# A minibinder against the pyocin activator protein PrtN

The binder covered a largely hydrophobic patch near the N-terminus of the bacterial pyocin activator protein PrtN, formed by one helix and the loops at either end of it.

Target sequence: MEKPDLKLNTFTILCMRYLSPIVPLDTIVEDYFTHIDIKTARKRANFHELPFPAFRIDNSNKAPYMVRLEDLAIFLDSLYQTHKHDYDAMNNVSNHKKMNSK

Starting design, a helical minibinder of 67 residues: SAVEEALLSQLSPEEQRFFRRQGRRHPEIYNGILREVEEAGVPDEQLPERFGELWTQAVYRYAAAQQ

In silico complex, binder last:
């Protein structure tokens, strides 16, 4: 059985949000990773430490880091699956715990 | 419009607010897609998926035009 039907996939939602297949890292951090300082995010991009690829369009060290929405969607979906698995496991454990604690 | 209402009624309130925001920000794309799905006679239950496909296509066309 396929997953519960998500009528719009993550990539489509991102495309609706940004109207571009490639978006500046700063914009993504501001919208989705508000807990991370922009300078920290750029440093992580420079050292290939982000969980998704980021790149500069040209050789200028002043060029902004850019991210493909396709790659961001893959990461967000992977992150969601990890948390959904944990959520399902916790709910199952919580239900058993409540029954057993009587 | 009736097509827009049929589309939005299938979405959560948060998704509805998101779609309406995109329609205000990019009215030509948003309304163009609504017209296309209406003219094609897309069944109501297929509207969200078809709308998304058409939006993605528009994004790639827009990006290509910028180059």
């Amino acid at each position: 059985m396929e997953k519960p039907d998500l009528k719009l996939n993550t990539f489509t939602i991102l495309c609706m949000r940004y109207l571009s297949p490639i978006v500046p890292l700063d914009t993504i951090v501001e919208d989705y990773f508000t807990h991370i300082d922009i300078k920290t995010a750029r440093k992580r991009a420079n050292f290939h430490e982000l969980p998704f690829p980021a790149f500069r369009i040209d050789n200028s060290n002043k060029a902004p880091y850019m991210v493909r929405l396709e790659d961001l969607a893959i990461f967000l979906d992977s992150l969601y699956q990890t948390h959904k698995h944990d959520y399902d496991a916790m709910n199952n454990v919580s239900n058993h715990k409540k029954m057993n604690s009587k | 419009s009736a097509v827009e209402e049929a589309l939005l009624s299938q979405l959560s309130p948060e998704e509805q607010r998101f779609f309406r925001r995109q329609g205000r920000r990019h009215p030509e794309i948003y309304n163009g897609i609504l017209r296309e799905v209406e003219e094609a006679g897309v069944p109501d239950e297929q509207l969200p998926e078809r709308f998304g496909e058409l939006w993605t296509q528009a994004v790639y066309r827009y990006a290509a035009a910028q180059q």

On the target, the helix presented F11, T12, I13, C15, M16 and R17, with L8 in the loop before it and L19, S20 and P21 in the loop after. The binder's helix 2 gathered around target M16, its helix 4 ran across target F11, C15 and P21, and its H26 and I29 lay against target L19. All structures and outcomes described here were computed from a structural model, so they are plausible predictions that no measurement has verified.

Each variant was made from the working design, the best one so far, and compared with it.

## 1. G52T

Binder G52, in helix 4, only grazed target L8 and T12. With G52T, predicted binding came out weaker than for the working design. The variant could not be placed reliably on the target. Glycine lets a helix approach its partner closely, and threonine's branched side chain probably took up space that was not available.

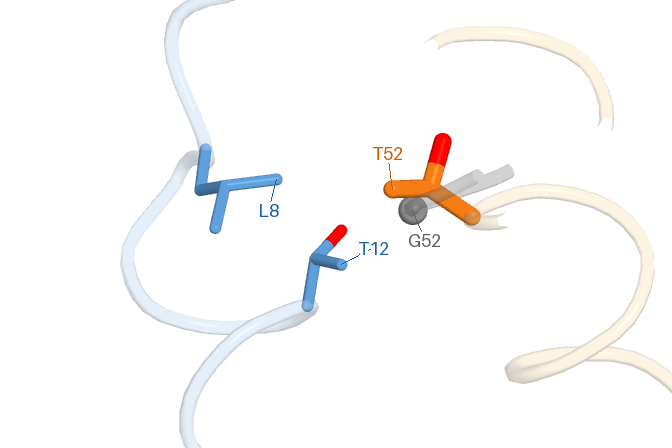
G52T beside target L8 and T12, with the old side chain in gray, the new one in orange and target residues in blue. Only one of the repeated predictions is pictured each time, with dashes for its possible hydrogen bonds; only those that persist from model to model count as bonds in the text.

## 2. P48A

Binder P48, earlier in helix 4, lightly touched target L8. Modelled binding after P48A was on par with that of the working design. The alanine rested against target K7, suggesting that this edge of the site could accommodate either small side chain. With nothing gained, proline stayed.

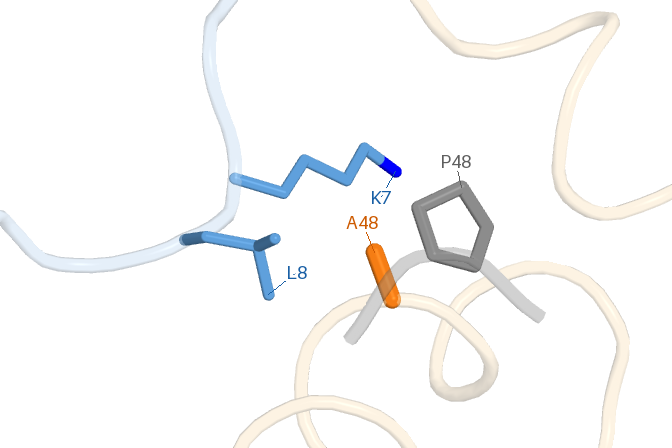
P48A with target K7 and L8.

## 3. G52I

Isoleucine replaced binder G52, the glycine that skimmed target L8 and T12. The G52I variant was predicted to be a weaker binder than the working design, and it gave no dependable pose. A fully hydrophobic side chain had failed as the more polar threonine had, which pointed to bulk or branching as the likely problem.

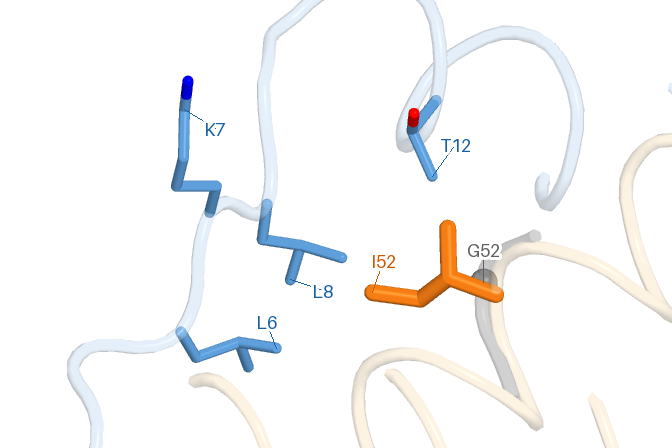
G52I with target L6, K7, L8 and T12.

## 4. H26W

Binder H26 sat in the loop between helices 2 and 3, against target L19. Carrying H26W, the binder was expected to attach less firmly. Its position on the target was uncertain, so the new contacts could not be read. Tryptophan's fused rings may have been too large for the space that histidine occupied.

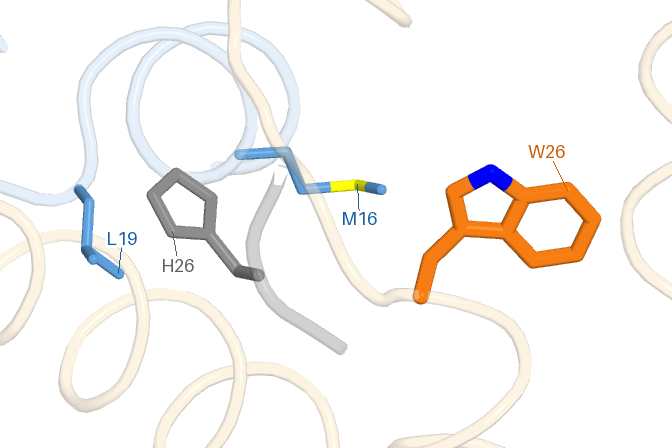
H26W, laid onto the earlier design's pose, with target M16 and L19.

## 5. V59L

Binder V59, in helix 4, nestled among target C15, L19, S20 and P21. With V59L, computed binding came out weaker than for the working design. No convincing arrangement of the complex emerged. Leucine is also hydrophobic but reaches farther than valine, and it probably overfilled the corner where the target's helix gave way to a loop.

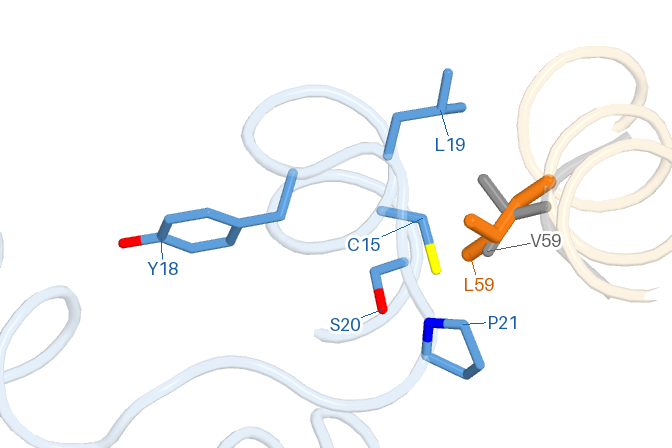
V59L among target C15, Y18, L19, S20 and P21.

## 6. F19M

From helix 2, binder F19 lay against target L8 and M16. Predicted binding after F19M matched that of the working design. Methionine kept both partners. Elsewhere, binder E15 met target L6 and hydrogen-bonded to the backbone of target K7, while binder F51 reached target M16. A flexible hydrophobic chain could apparently stand in for the ring, but the added contacts brought no net benefit, and phenylalanine stayed.

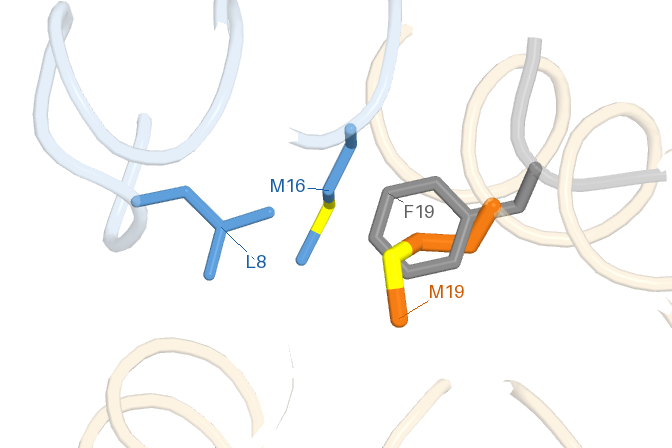
F19M with target L8 and M16.

## 7. F19W

The same binder phenylalanine, in contact with target L8 and M16, was changed to tryptophan. The F19W variant was modelled as a weaker binder than the working design, with no well-defined position on the target. Since methionine had been tolerated, the likeliest reading was that this spot accepted different hydrophobic shapes only up to a certain size.

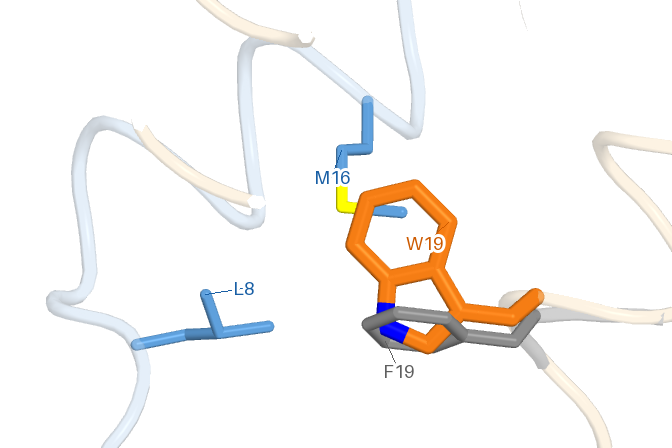
F19W, laid onto the earlier design's pose, with target L8 and M16.

## 8. Y60I

Binder Y60, in helix 4, spanned target F11 and P21. Carrying Y60I, the binder was predicted to hold the target less firmly, and its pose was unreliable. Aromatic rings sit well against both phenylalanine and proline. The shorter, branched isoleucine presumably could not offer the same reach or flat face.

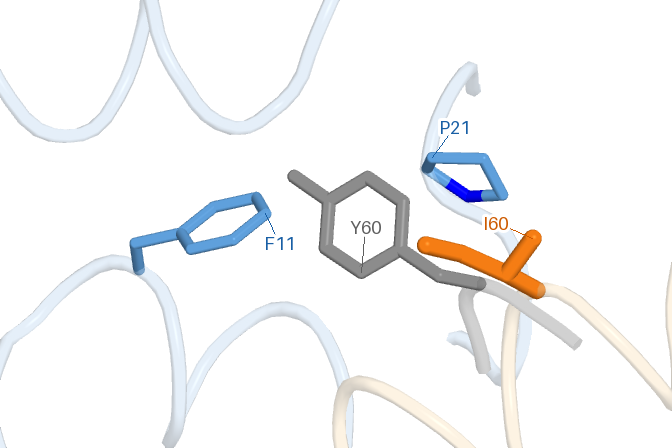
Y60I with target F11 and P21.

## 9. Y62H

Near the end of helix 4, binder Y62 leaned on target L19. With Y62H, predicted binding came out about equal to that of the working design. Histidine lay against the same leucine, so the contact did not seem to need tyrosine's larger ring or its hydroxyl. The substitution was not carried forward.

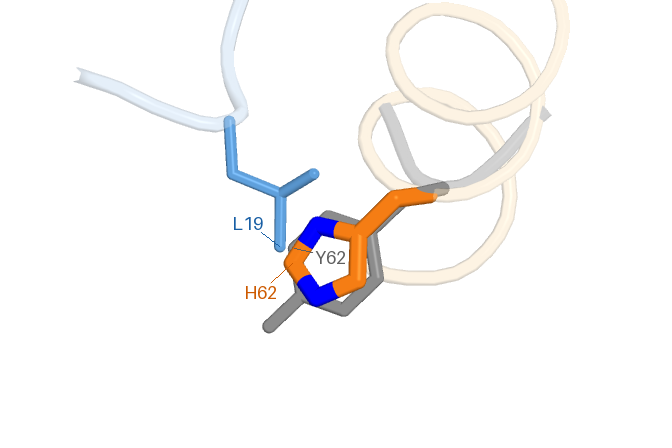
Y62H beside target L19.

## 10. T56S

Binder T56, in the middle of helix 4, sat against target F11 and C15. Computed binding after T56S was worse than that of the working design. There was no trustworthy pose to inspect. Serine keeps threonine's hydroxyl but lacks its methyl group, which may have filled a small gap against these two nonpolar target side chains.

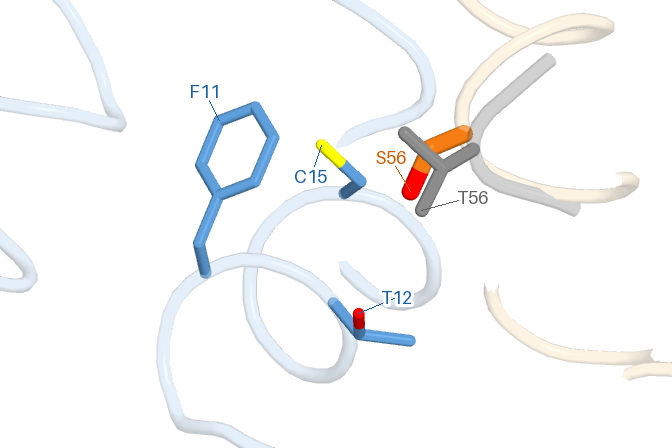
T56S with target F11, T12 and C15.

## 11. Q10E

Binder Q10, in helix 1, had no consistent contact with the target. The Q10E variant was no different from the working design in predicted binding. The glutamate just reached target K7, and binder F51 came against target M16. Opposite charges attract, but so glancing an encounter was probably worth little. Glutamine was retained.

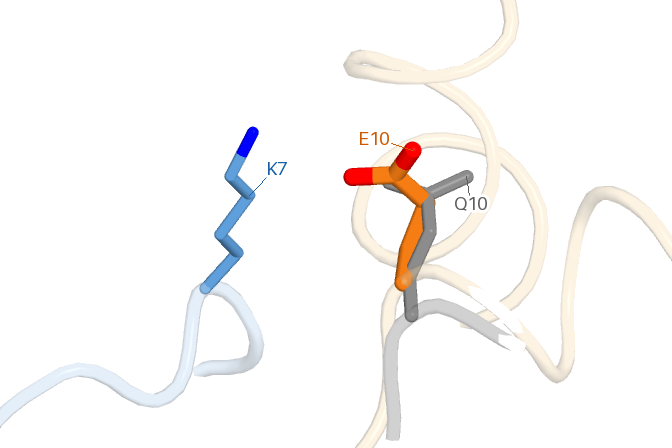
Q10E with target K7.

## 12. Y62R

Arginine replaced binder Y62, the helix 4 tyrosine resting on target L19. Carrying Y62R, the binder was expected to attach more firmly, and this variant became the working design. The arginine only brushed target L19, and binder W55 lost its packing against target C15, so the contacts did not explain the gain. Taken with the neutral histidine result, it suggested that a ring was dispensable here. Arginine may simply have suited a partly exposed helical position better.

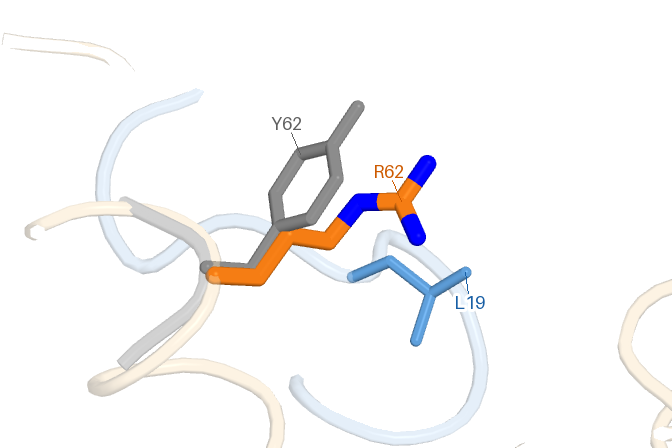
Y62R beside target L19.

## 13. V59L

In the design now carrying R62, binder V59 contacted target C15, L19 and S20, and it was again changed to leucine. With V59L, modelled binding came out far weaker than for the working design. Once more the binder could not be placed with any certainty. A loss in both backgrounds strengthened the inference that this niche fitted the compact shape of valine.

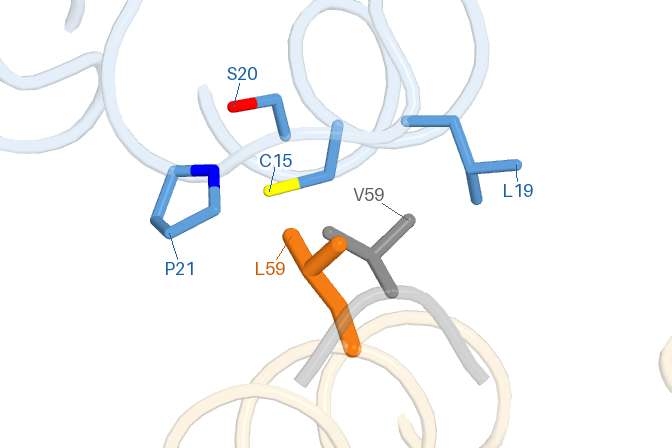
V59L with target C15, L19, S20 and P21.

## 14. Q22S

Binder Q22, in helix 2, lay along target M16. Predicted binding after Q22S was worse than that of the working design. Serine scarcely reached the methionine, and although binder W55 regained its packing against target C15, that did not compensate. Glutamine's length probably mattered, since its methylene groups can cover a hydrophobic neighbour while its amide stays free for polar partners.

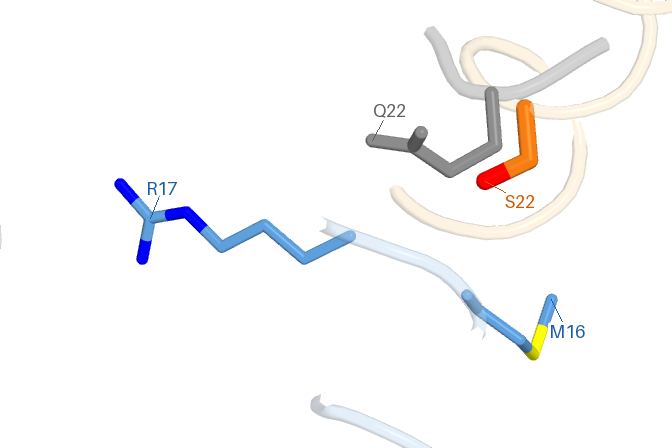
Q22S with target M16 and R17.

## 15. E15I

Binder E15, early in helix 2, made no lasting contact with the target in the working design. The E15I variant was predicted to be a stronger binder, and I15 joined R62 in the working design. The isoleucine made light contact with target L8. That alone was a thin explanation, but exchanging a carboxylate for a hydrocarbon beside a hydrophobic patch plausibly made this edge easier to bury.

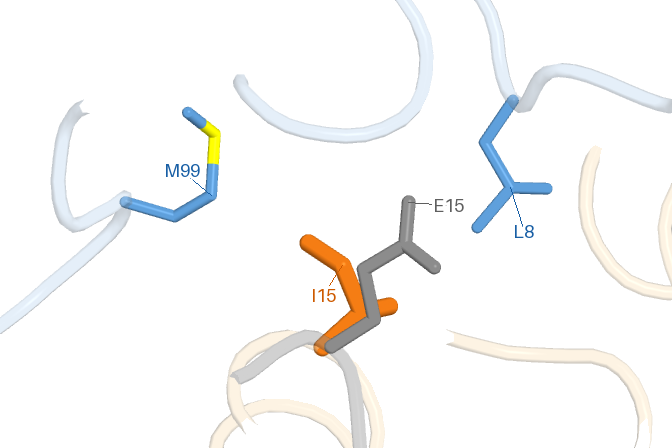
E15I, with the old binder laid onto the new pose, alongside target L8 and M99.

## 16. H26Y

Tyrosine replaced binder H26, the loop residue against target L19. Carrying H26Y, the binder was expected to attach about as firmly as the working design. Tyrosine preserved the contact with the leucine. A single aromatic ring appeared to fit where the larger tryptophan had not, but it offered no advantage, and histidine stayed.

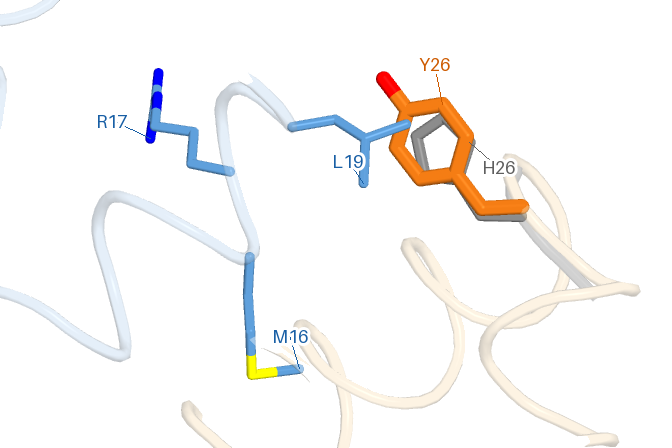
H26Y with target M16, R17 and L19.

## 17. H26M

Binder H26, still lying on target L19, was next changed to methionine. With H26M, computed binding came out far weaker than for the working design, and no reliable pose was found. Hydrophobicity alone was apparently not enough. Across the residues tried here, the best-fitting explanation was a need for a flat ring of modest size, either to cover the leucine or to shape the binder's loop.

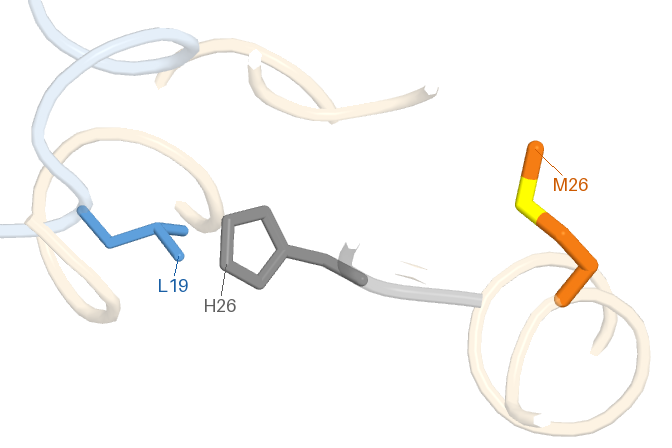
H26M, laid onto the earlier design's pose, with target L19.

## 18. R17M

The binder's own R17, in helix 2, had no regular partner on the target. Modelled binding after R17M was on par with that of the working design. Methionine found no steady partner either, so the position probably contributed little to the interface. Arginine was kept.

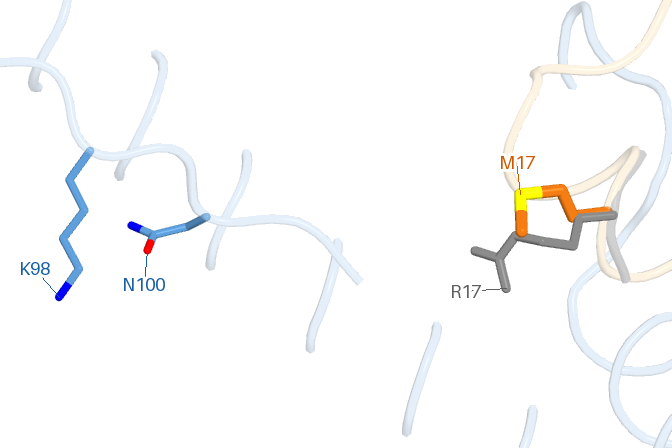
Binder substitution R17M with target K98 and N100.

## 19. F18L

Binder F18, in helix 2, covered target I13, M16 and R17. The F18L variant was predicted to be a stronger binder than the working design and was carried forward. Leucine kept target M16 and R17, while binder I15 took over the contact with target I13. Binder L11 also settled against target L8, and the backbone of binder S12 hydrogen-bonded to target D5. The smaller side chain probably let the start of helix 2 and the preceding loop draw closer to the target.

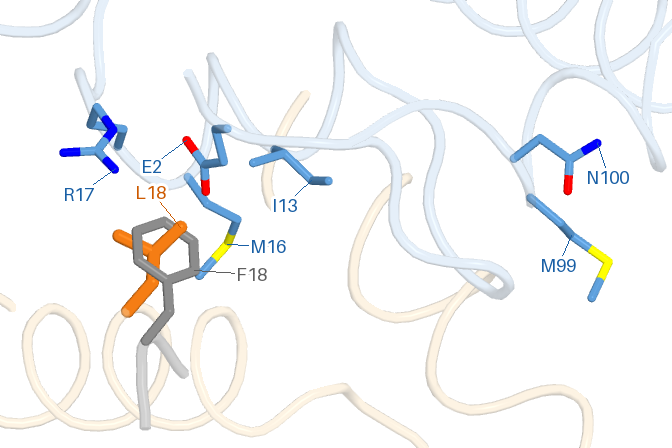
F18L with target E2, I13, M16, R17, M99 and N100.

## The final design

The best design carried Y62R, E15I and F18L, and its predicted binding was far better than that of the starting design.

Final sequence: SAVEEALLSQLSPEIQRLFRRQGRRHPEIYNGILREVEEAGVPDEQLPERFGELWTQAVYRRAAAQQ

Its interface was modelled with confidence. Binder L18, F19, Q22, F51 and W55 surrounded target M16, while binder H26, I29, W55, V59 and R62 enclosed target L19. Hydrogen bonds ran from binder W55 to the backbone of target C15, and from binder Q22 to the backbone of target M16 and R17.

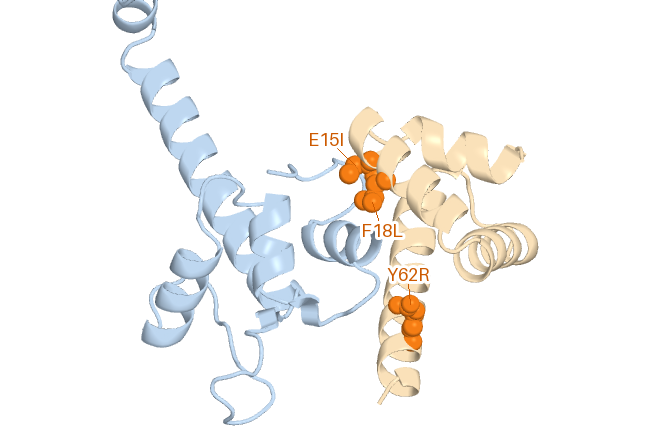
The whole final complex, with the target in pale blue, the binder in pale orange and the side chains that differ from the start as orange spheres.

## What this target wants from a binder

The predictions favored a closely fitted hydrophobic cover over target M16 and L19, extending to F11, C15 and P21. On binder helix 4, that meant glycine at 52, threonine at 56, compact valine at 59 and aromatic tyrosine at 60, with arginine preferred to either ring at 62. Binder W55 was central to the modelled interface, though it was never varied.

On binder helix 2, the predictions favored isoleucine over glutamate at 15, phenylalanine or methionine at 19, and the reach of glutamine at 22. Leucine was preferred to phenylalanine at 18, a comparison made only with I15 present. The binder's loop position 26 did best with a single ring, either histidine or tyrosine.

The changes to avoid in the binder were added bulk at 52 or 59, tryptophan at 19 or 26, loss of the ring at 26 or 60, and trimming to serine at 22 or 56. On this surface, the size and shape of a side chain appeared to count for more than added hydrophobicity.